The target is a transglycosylase SLT domain-containing protein from Campylobacterales, or possibly one domain of it: MKKLLLFLLVVNLGICSEFNHLFIKHGKLNNISPLLLYGIAKTESSLNPNQVARNDNGSYDIGIMQINSIHLPELKSMGYKEKDLFNPDINIGFGAIVLKRCINKWGLNYKALNCYNGKVNNNTYNIKVVSNIANYNKNFNQIIK

The starting design is a 65-residue minibinder: KTVKEWAEETLEKAEKGEKTKEELQRVLDVIQILLSGPEPEDEDDKKALKQIKIIVKKIKKIKAQ

Folding the sequences together gives this model.
Amino acid sequence: MKKLLLFLLVVNLGICSEFNHLFIKHGKLNNISPLLLYGIAKTESSLNPNQVARNDNGSYDIGIMQINSIHLPELKSMGYKEKDLFNPDINIGFGAIVLKRCINKWGLNYKALNCYNGKVNNNTYNIKVVSNIANYNKNFNQIIK
Amino acid sequence: KTVKEWAEETLEKAEKGEKTKEELQRVLDVIQILLSGPEPEDEDDKKALKQIKIIVKKIKKIKAQ
């Protein structure tokens, strides 16, 4: 009885589970560790699906995975509008596709993560992503399933 | 929690049979990215990476069983 009550309390306090099912979903669909998708989302937006950032070249990054506006023509061909990138399911799904392309090009290594950020060489983005994954203490078991 | 500490915890859970092969692979994929990076300049970081490589080999052996 005490373990069941404590277990239910942990589940009820599981704020991080808000997006964990989407990381798992798109990780499985793309054969990518869900932890990598989480690490990118944490690094890019602190898990904020409403994040928008402007880049120096006039492009902008949208949503939880910070999808760059250069991808908008492709998203339109898939039937999505720019506003759909504020939907975390669509945003994480497209982010997983971008990461998968980087992994296909560079292999499962640090260059693939840096490729997601847009600069393969002279970039410590990969370290930030891995550090955010390692620091994520409460939900590792929920994410890796 | 450091990546080394995370690897140690993963190994401990693997030794206790508390992780599936898929769960172990999800962690190994992340650590592989770190290990693929350039050699760090800091001697403590070099030592930690060597220890992580040893831990990864042990996890891979358990996962293969």
């Amino acid at each position: 009885m005490k373990k069941l009550l404590l277990f239910l309390l942990v589940v009820n306090l599981g704020i991080c589970s808000e997006f964990n099912h989407l990381f798992i979903k798109h990780g499985k669909l793309n054969n990518i560790s869900p932890l990598l998708l989480y690490g990118i989302a944490k690094t890019e937006s602190s898990l904020n699906p409403n994040q928008v950032a402007r880049n120096d070249n006039g492009s902008y990054d949208i949503g939880i995975m910070q999808i760059n506006s250069i991808h908008l023509p492709e998203l339109k061909s898939m039937g999505y509008k720019e506003k759909d990138l504020f939907n975390p399911d669509i945003n994480i799904g497209f982010g997983a596709i971008v990461l998968k392309r980087c992994i296909n090009k560079w292999g499962l290594n640090y260059k693939a993560l840096n490729c997601y950020n847009g600069k393969v060489n002279n970039n410590t983005y990969n370290i930030k992503v891995v550090s955010n994954i390692a620091n994520y203490n409460k939900n590792f078991n929920q994410i890796i399933k | 929690k450091t990546v080394k500490e995370w690897a140690e915890e993963t190994l401990e859970k693997a030794e206790k049979g508390e992780k599936t092969k898929e769960e172990l692979q999800r962690v190994l994929d992340v650590i592989q990215i770190l290990l693929s990076g350039p050699e760090p300049e800091d001697e403590d970081d070099k030592k930690a990476l060597k220890q992580i490589k040893i831990i990864v080999k042990k996890i891979k052996k358990i996962k293969a069983q």

The binder's second helix lies across a largely hydrophobic patch of the target, formed by Leu35, Leu36, Leu108, Tyr110, Leu113, Val130 and Ile133, with help from the first helix and a loop. All structures and binding changes here are computed, not observed in an experiment.

## Position 33

The binder's Ile33 rests against the target's Leu36, Leu108, Asn109, Tyr110 and Leu113. How does changing isoleucine 33 to valine affect binding?

Predicted binding stays about the same. The shorter valine gives up Leu36 and Tyr110, but binder Leu34 now reaches target Val130, which may compensate. The starting design remains the parent sequence, the best so far and the base for the next substitution.

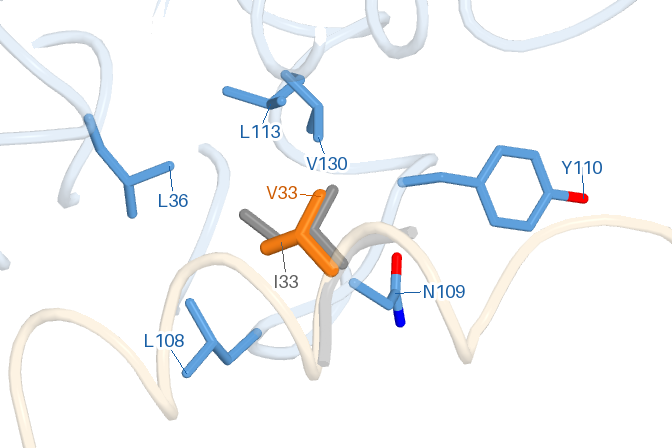
Isoleucine 33 to valine near target Leu36, Leu108 and Leu113, with the old side chain gray, the new one orange and target residues blue. These views use one predicted model apiece and draw its polar contacts as dashes; some don't hold up in repeat predictions, and the text doesn't count them.

## Position 1

Binder Lys1 only grazes the target's Ala134, Asn135, Asn137 and Phe140. Is lysine 1 to methionine an improvement?

No, the two are predicted to be roughly equal, so lysine stays. Met1 makes a backbone hydrogen bond to target Asn135, apparently worth little at the end of the chain.

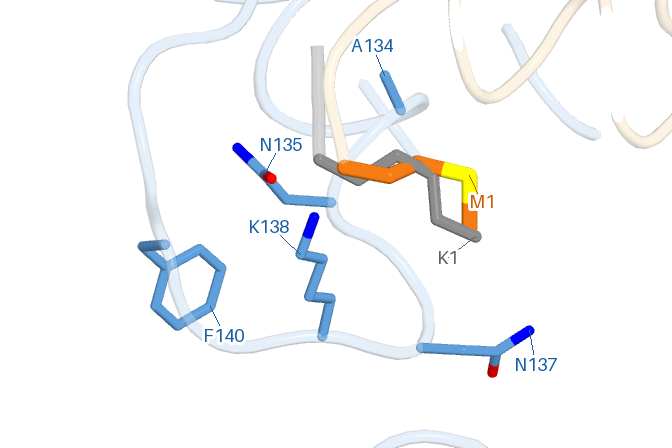
Lysine 1 to methionine near target Ala134, Asn135 and Phe140.

## Position 23

Glu23, in the binder's second helix, has no lasting contact with the target. Does glutamate 23 to leucine make a better, worse or equivalent binder?

A worse one, by prediction. Leucine finds no partner either, so the contacts do not explain the loss.

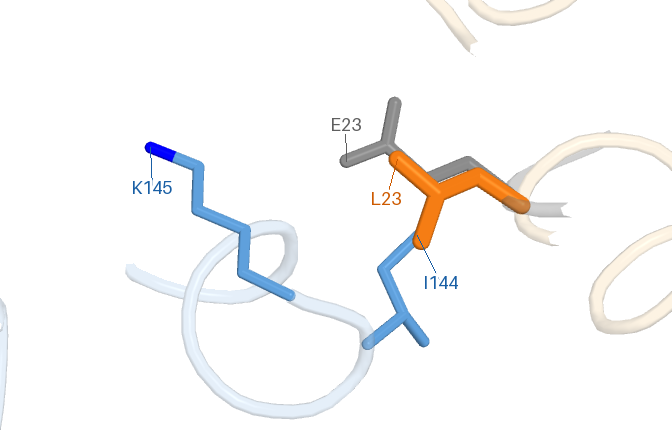
Glutamate 23 to leucine near target Ile144 and Lys145.

## Position 38

Pro38, in the loop after the binder's second helix, leans on target Tyr110. Does proline 38 to isoleucine damage the interface?

Yes, predicted binding suffers. Isoleucine makes no stable contact, and binder Ile33 also loses Tyr110. New contacts from binder Gln32 and Leu34 do not make up for it. Proline's rigid ring may hold the loop against the tyrosine.

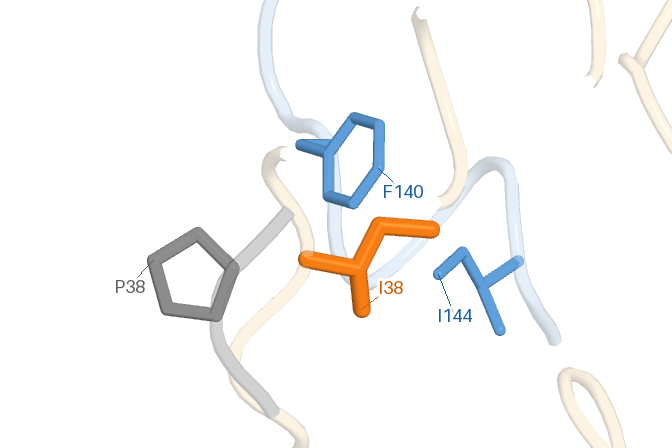
Proline 38 to isoleucine, with the old binder overlaid on the new pose and target Phe140 and Ile144 drawn.

## An aromatic ring at 38

What does proline 38 to phenylalanine do to binding, given that the binder's proline sits against target Tyr110?

It sharply erodes predicted binding. Phe38 settles on nothing, although Gln32 and Leu34 gain the same contacts as before. Proline's shape seems to matter more here than hydrophobic bulk, and it stays.

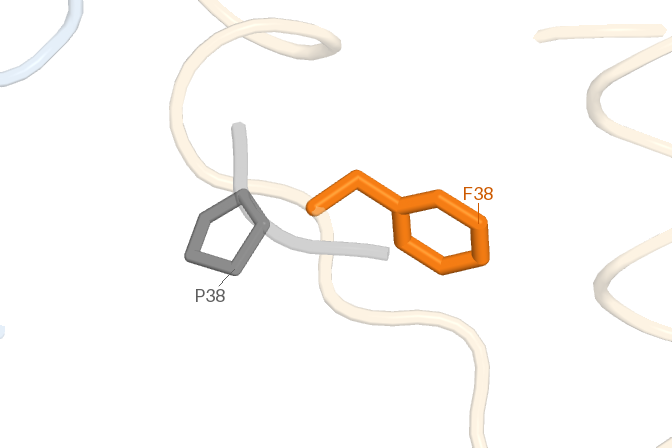
Proline 38 to phenylalanine, with the old binder overlaid on the new pose and no target residue near enough to draw.

## Position 26

Binder Arg26, in the second helix, touches target Pro34 and makes a backbone hydrogen bond to target Ser33. Does arginine 26 to isoleucine improve on the parent sequence?

No, the prediction is about level. Isoleucine keeps both interactions and adds target Leu35, suggesting that the charge is dispensable. The substitution is not kept.

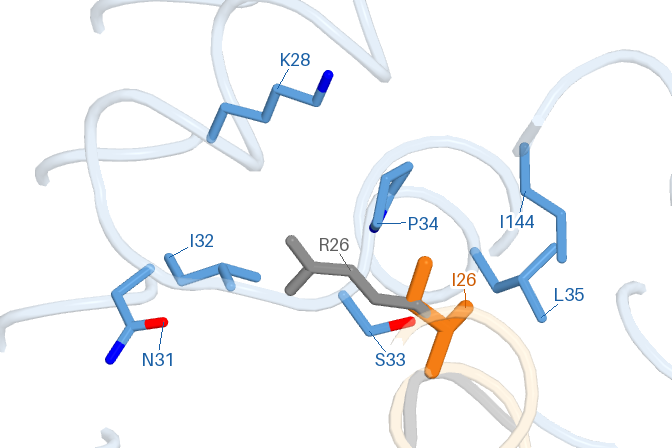
Arginine 26 to isoleucine beside target Ser33, Pro34 and Leu35.

## Positions 30 and 38

Binder Val30 nestles among the target's Leu35, Leu36, Val130 and Ile133, while Pro38 meets Tyr110. Is a design with valine 30 to alanine and proline 38 to glutamate better, worse or equivalent?

It is predicted to be far worse, and cannot be placed reliably on the target. Alanine may leave a hydrophobic hollow unfilled and glutamate may loosen the loop, but their effects cannot be separated.

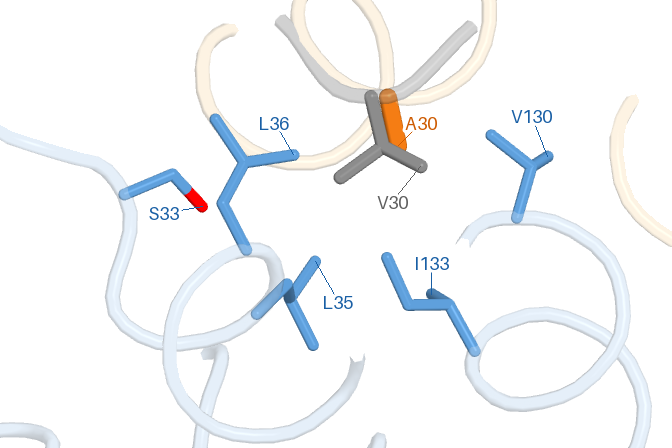
Valine 30 to alanine among target Leu35, Leu36, Val130 and Ile133.

## A charge at 33

Binder Ile33 sits among the target's Leu36, Leu108, Tyr110 and Leu113. Does isoleucine 33 to glutamate harm the interface?

Yes, severely in the prediction, which again finds no convincing bound arrangement. Burying a carboxylate among leucines is costly, which would explain why this position tolerates valine but not glutamate.

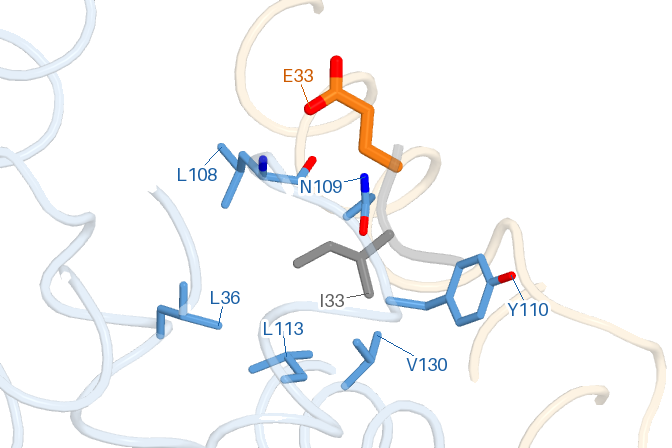
Isoleucine 33 to glutamate near target Leu36, Leu108 and Leu113.

## Position 19

Lys19, in the loop between the binder's first two helices, has no consistent target partner. How does lysine 19 to arginine change binding?

It boosts predicted binding, and this design becomes the parent sequence. Arg19 hydrogen bonds to target Asn141 and lies against Ile144, while binder Arg26 gains hydrogen bonds to the backbone of Ile144 and Lys145. The benefit probably comes from engaging the target's C-terminal tail.

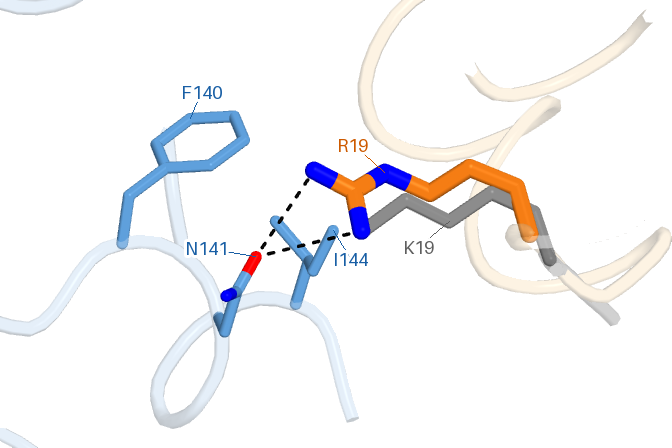
Lysine 19 to arginine near target Phe140, Asn141 and Ile144.

## Position 1 alongside Arg19

In the new parent sequence, binder Lys1 makes a backbone hydrogen bond to target Asn135. Is lysine 1 to methionine an improvement here?

No, it is a predicted step backward. Methionine keeps the same bond, so the contacts offer no explanation.

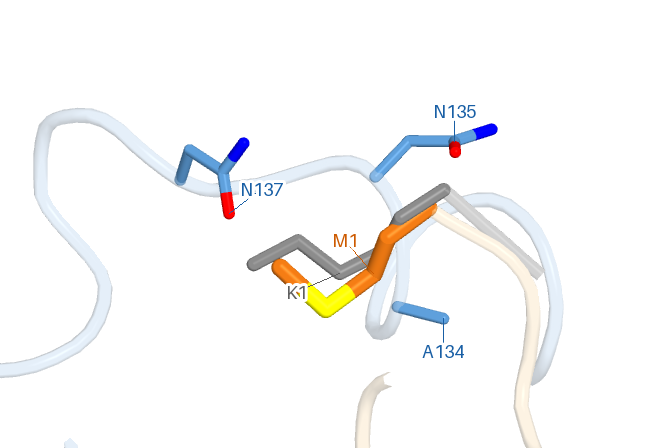
Lysine 1 to methionine near target Ala134, Asn135 and Asn137.

## Positions 1 and 6

Binder Lys1 bonds to target Asn135, and Trp6, in the first helix, covers the target's Leu35, Ile133, Ala134 and Phe140. Do lysine 1 to serine and tryptophan 6 to tyrosine together give a better, worse or equivalent binder?

A much worse one, as modelled. Ser1 lets go of the target, and Tyr6 loses Leu35 and Ala134. The smaller ring plausibly covers too little hydrophobic surface, though either substitution could be responsible.

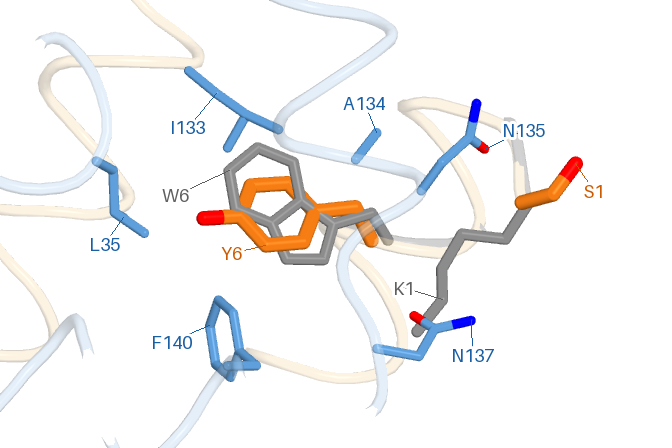
Tryptophan 6 to tyrosine and lysine 1 to serine near target Leu35, Ile133, Ala134 and Asn135.

## Positions 23 and 27

Binder Glu23 now lies against target Ile144 and forms a salt bridge with Lys145, while binder Val27 brushes Leu35 and Phe140. Do glutamate 23 to aspartate and valine 27 to proline damage the interface?

Yes, predicted binding falls steeply. Asp23 touches Lys145 without the salt bridge, Pro27 just skims Leu35, and binder Lys1 and Arg19 lose their hydrogen bonds to the target. Proline may also distort the second helix, since it lacks the backbone NH that a helix relies on.

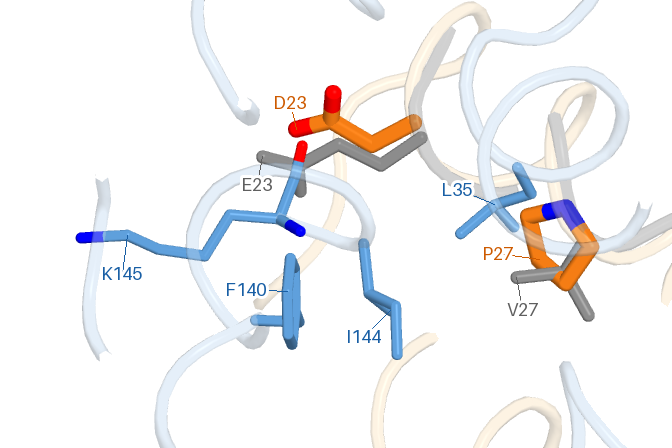
Glutamate 23 to aspartate and valine 27 to proline near target Leu35, Ile144 and Lys145.

## Position 23 alone

What does glutamate 23 to aspartate do by itself, at the binder residue that meets target Ile144 and Lys145?

It erodes predicted binding, though less than the pair did, so proline probably added harm. Asp23 keeps Ile144 but loses the salt bridge, and hydrogen bonds from binder Lys1, Arg19 and Arg26 disappear too. With leucine also worse earlier, glutamate's combination of length and charge may be what counts. It stays.

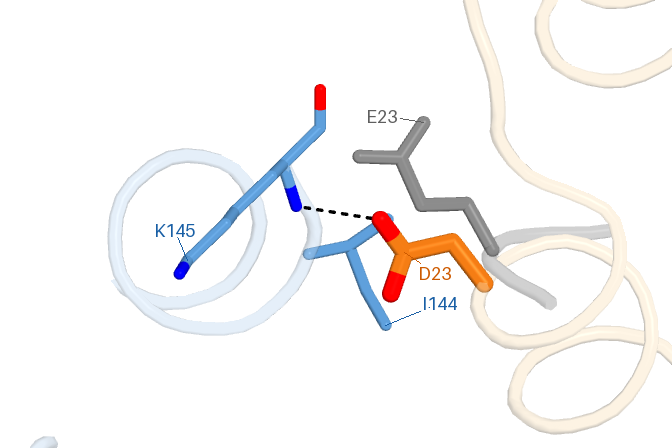
Glutamate 23 to aspartate beside target Ile144 and Lys145.

## An aromatic ring at 26

Binder Arg26 contacts the target's Ser33, Pro34, Ile144 and Lys145, but sits close to the positive charge of target Lys28. Is arginine 26 to tryptophan an improvement?

Yes, it is predicted to bind better and becomes the parent sequence. Trp26 gives up the hydrogen bonds to the tail, keeps the one to Ser33, and lies against Lys28, Ser33 and Pro34. Binder Glu22 gains a salt bridge with Lys28. Relief of charge repulsion may help, but isoleucine brought no gain in the earlier background, so the broad ring probably matters too.

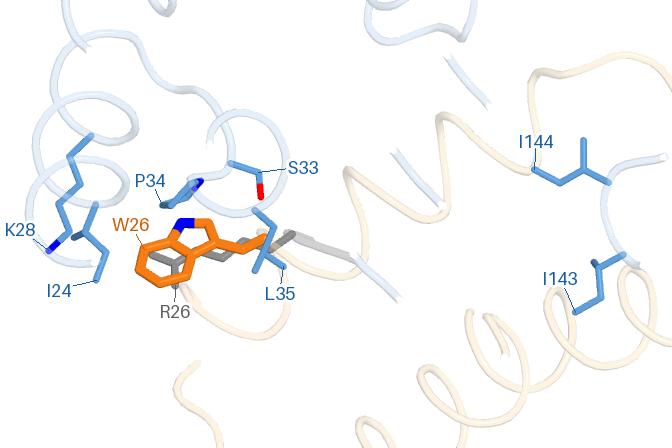
Arginine 26 to tryptophan near target Lys28, Ser33 and Pro34.

## Position 34

Leu34, in the binder's second helix, has no firm hold on the target. Is leucine 34 to methionine better, worse or equivalent?

About equivalent in the prediction, so leucine stays. Met34 reaches target Val130, but the binder also shifts position, making that contact's value hard to judge.

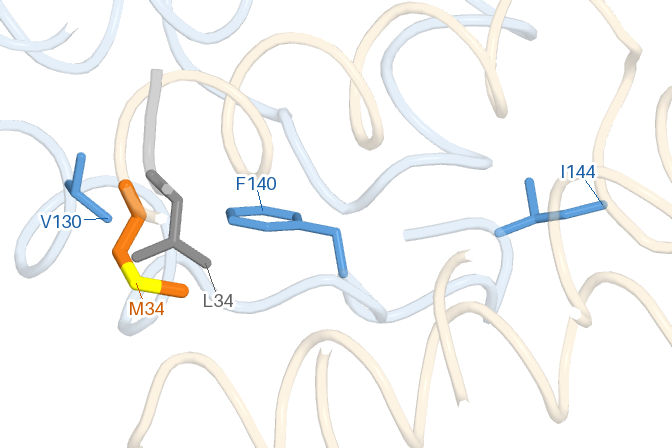
Leucine 34 to methionine near target Val130, Phe140 and Ile144.

## Position 1 alongside Trp26

Binder Lys1 now rests on target Tyr136. Does lysine 1 to methionine hurt the interface?

No, predicted binding holds. Met1 only brushes target Ala134 and Asn135. Methionine has helped in none of these backgrounds, and lysine stays.

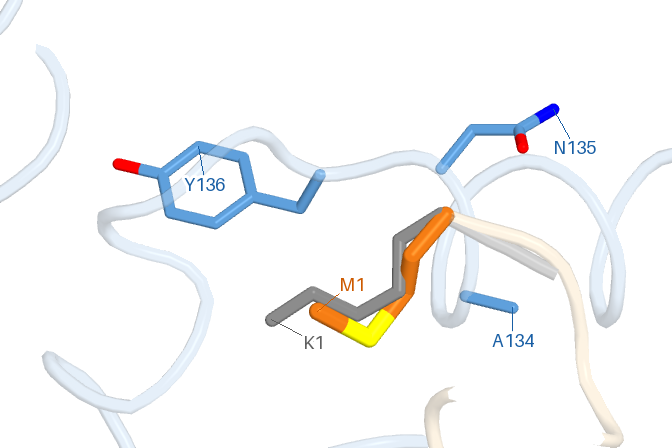
Lysine 1 to methionine near target Ala134, Asn135 and Tyr136.

## Positions 19 and 33

In this parent sequence, binder Arg19 no longer holds a target contact, while Ile33 still meets the target's Leu36, Leu108, Asn109, Tyr110 and Leu113. How do arginine 19 to leucine and isoleucine 33 to valine change binding?

Together they boost predicted binding, and both are kept. Leu19 lies against target Lys145, and Val33 retains Leu108, Asn109 and Leu113. Binder Gln32 gains a hydrogen bond to the backbone of Leu108, and Leu34 reaches Val130. Valine alone was neutral earlier, which hints at a role for leucine, but neither is tested alone in this background.

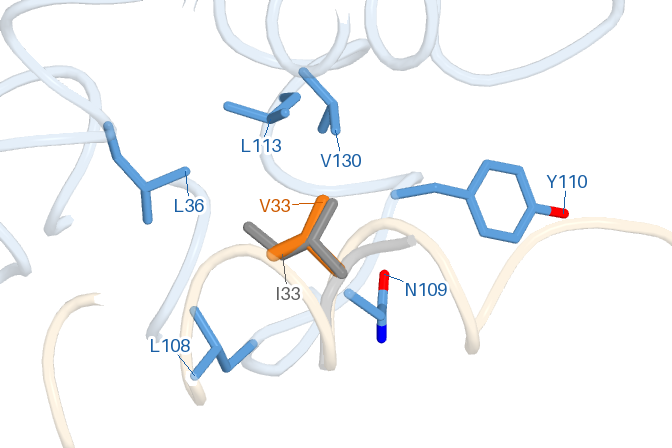
Isoleucine 33 to valine near target Leu108, Asn109 and Leu113.

## What this target wants

That last design is the best overall. It carries Leu19, Trp26 and Val33, has a confidently modelled interface, and is predicted to bind far better than the starting design: KTVKEWAEETLEKAEKGELTKEELQWVLDVIQVLLSGPEPEDEDDKKALKQIKIIVKKIKKIKAQ

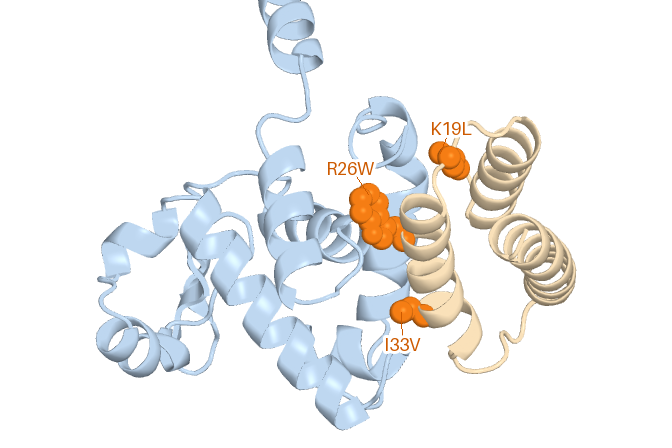
The final complex, with the target pale blue, the binder pale orange and side chains that differ from the start as orange spheres.

The predictions favor a hydrophobic center: binder Val30 against target Leu35, Leu36, Val130 and Ile133, and valine or isoleucine at 33 against Leu108 and Leu113. Binder Trp6 extends this surface, although it and Val30 were only changed alongside other residues. At one edge, Pro38 suits target Tyr110, with binder Gln32 and Ser36 hydrogen bonding to the nearby target backbone.

At the other edge, the predictions favor tryptophan at 26 against target Lys28 and Pro34, Glu22 pairing with Lys28, and glutamate at 23 beside the tail. Position 19 can reach that tail with arginine or leucine, depending on the rest of the design. They disfavor glutamate at 33, replacing Pro38, leucine or aspartate at 23, and probably proline within the second helix.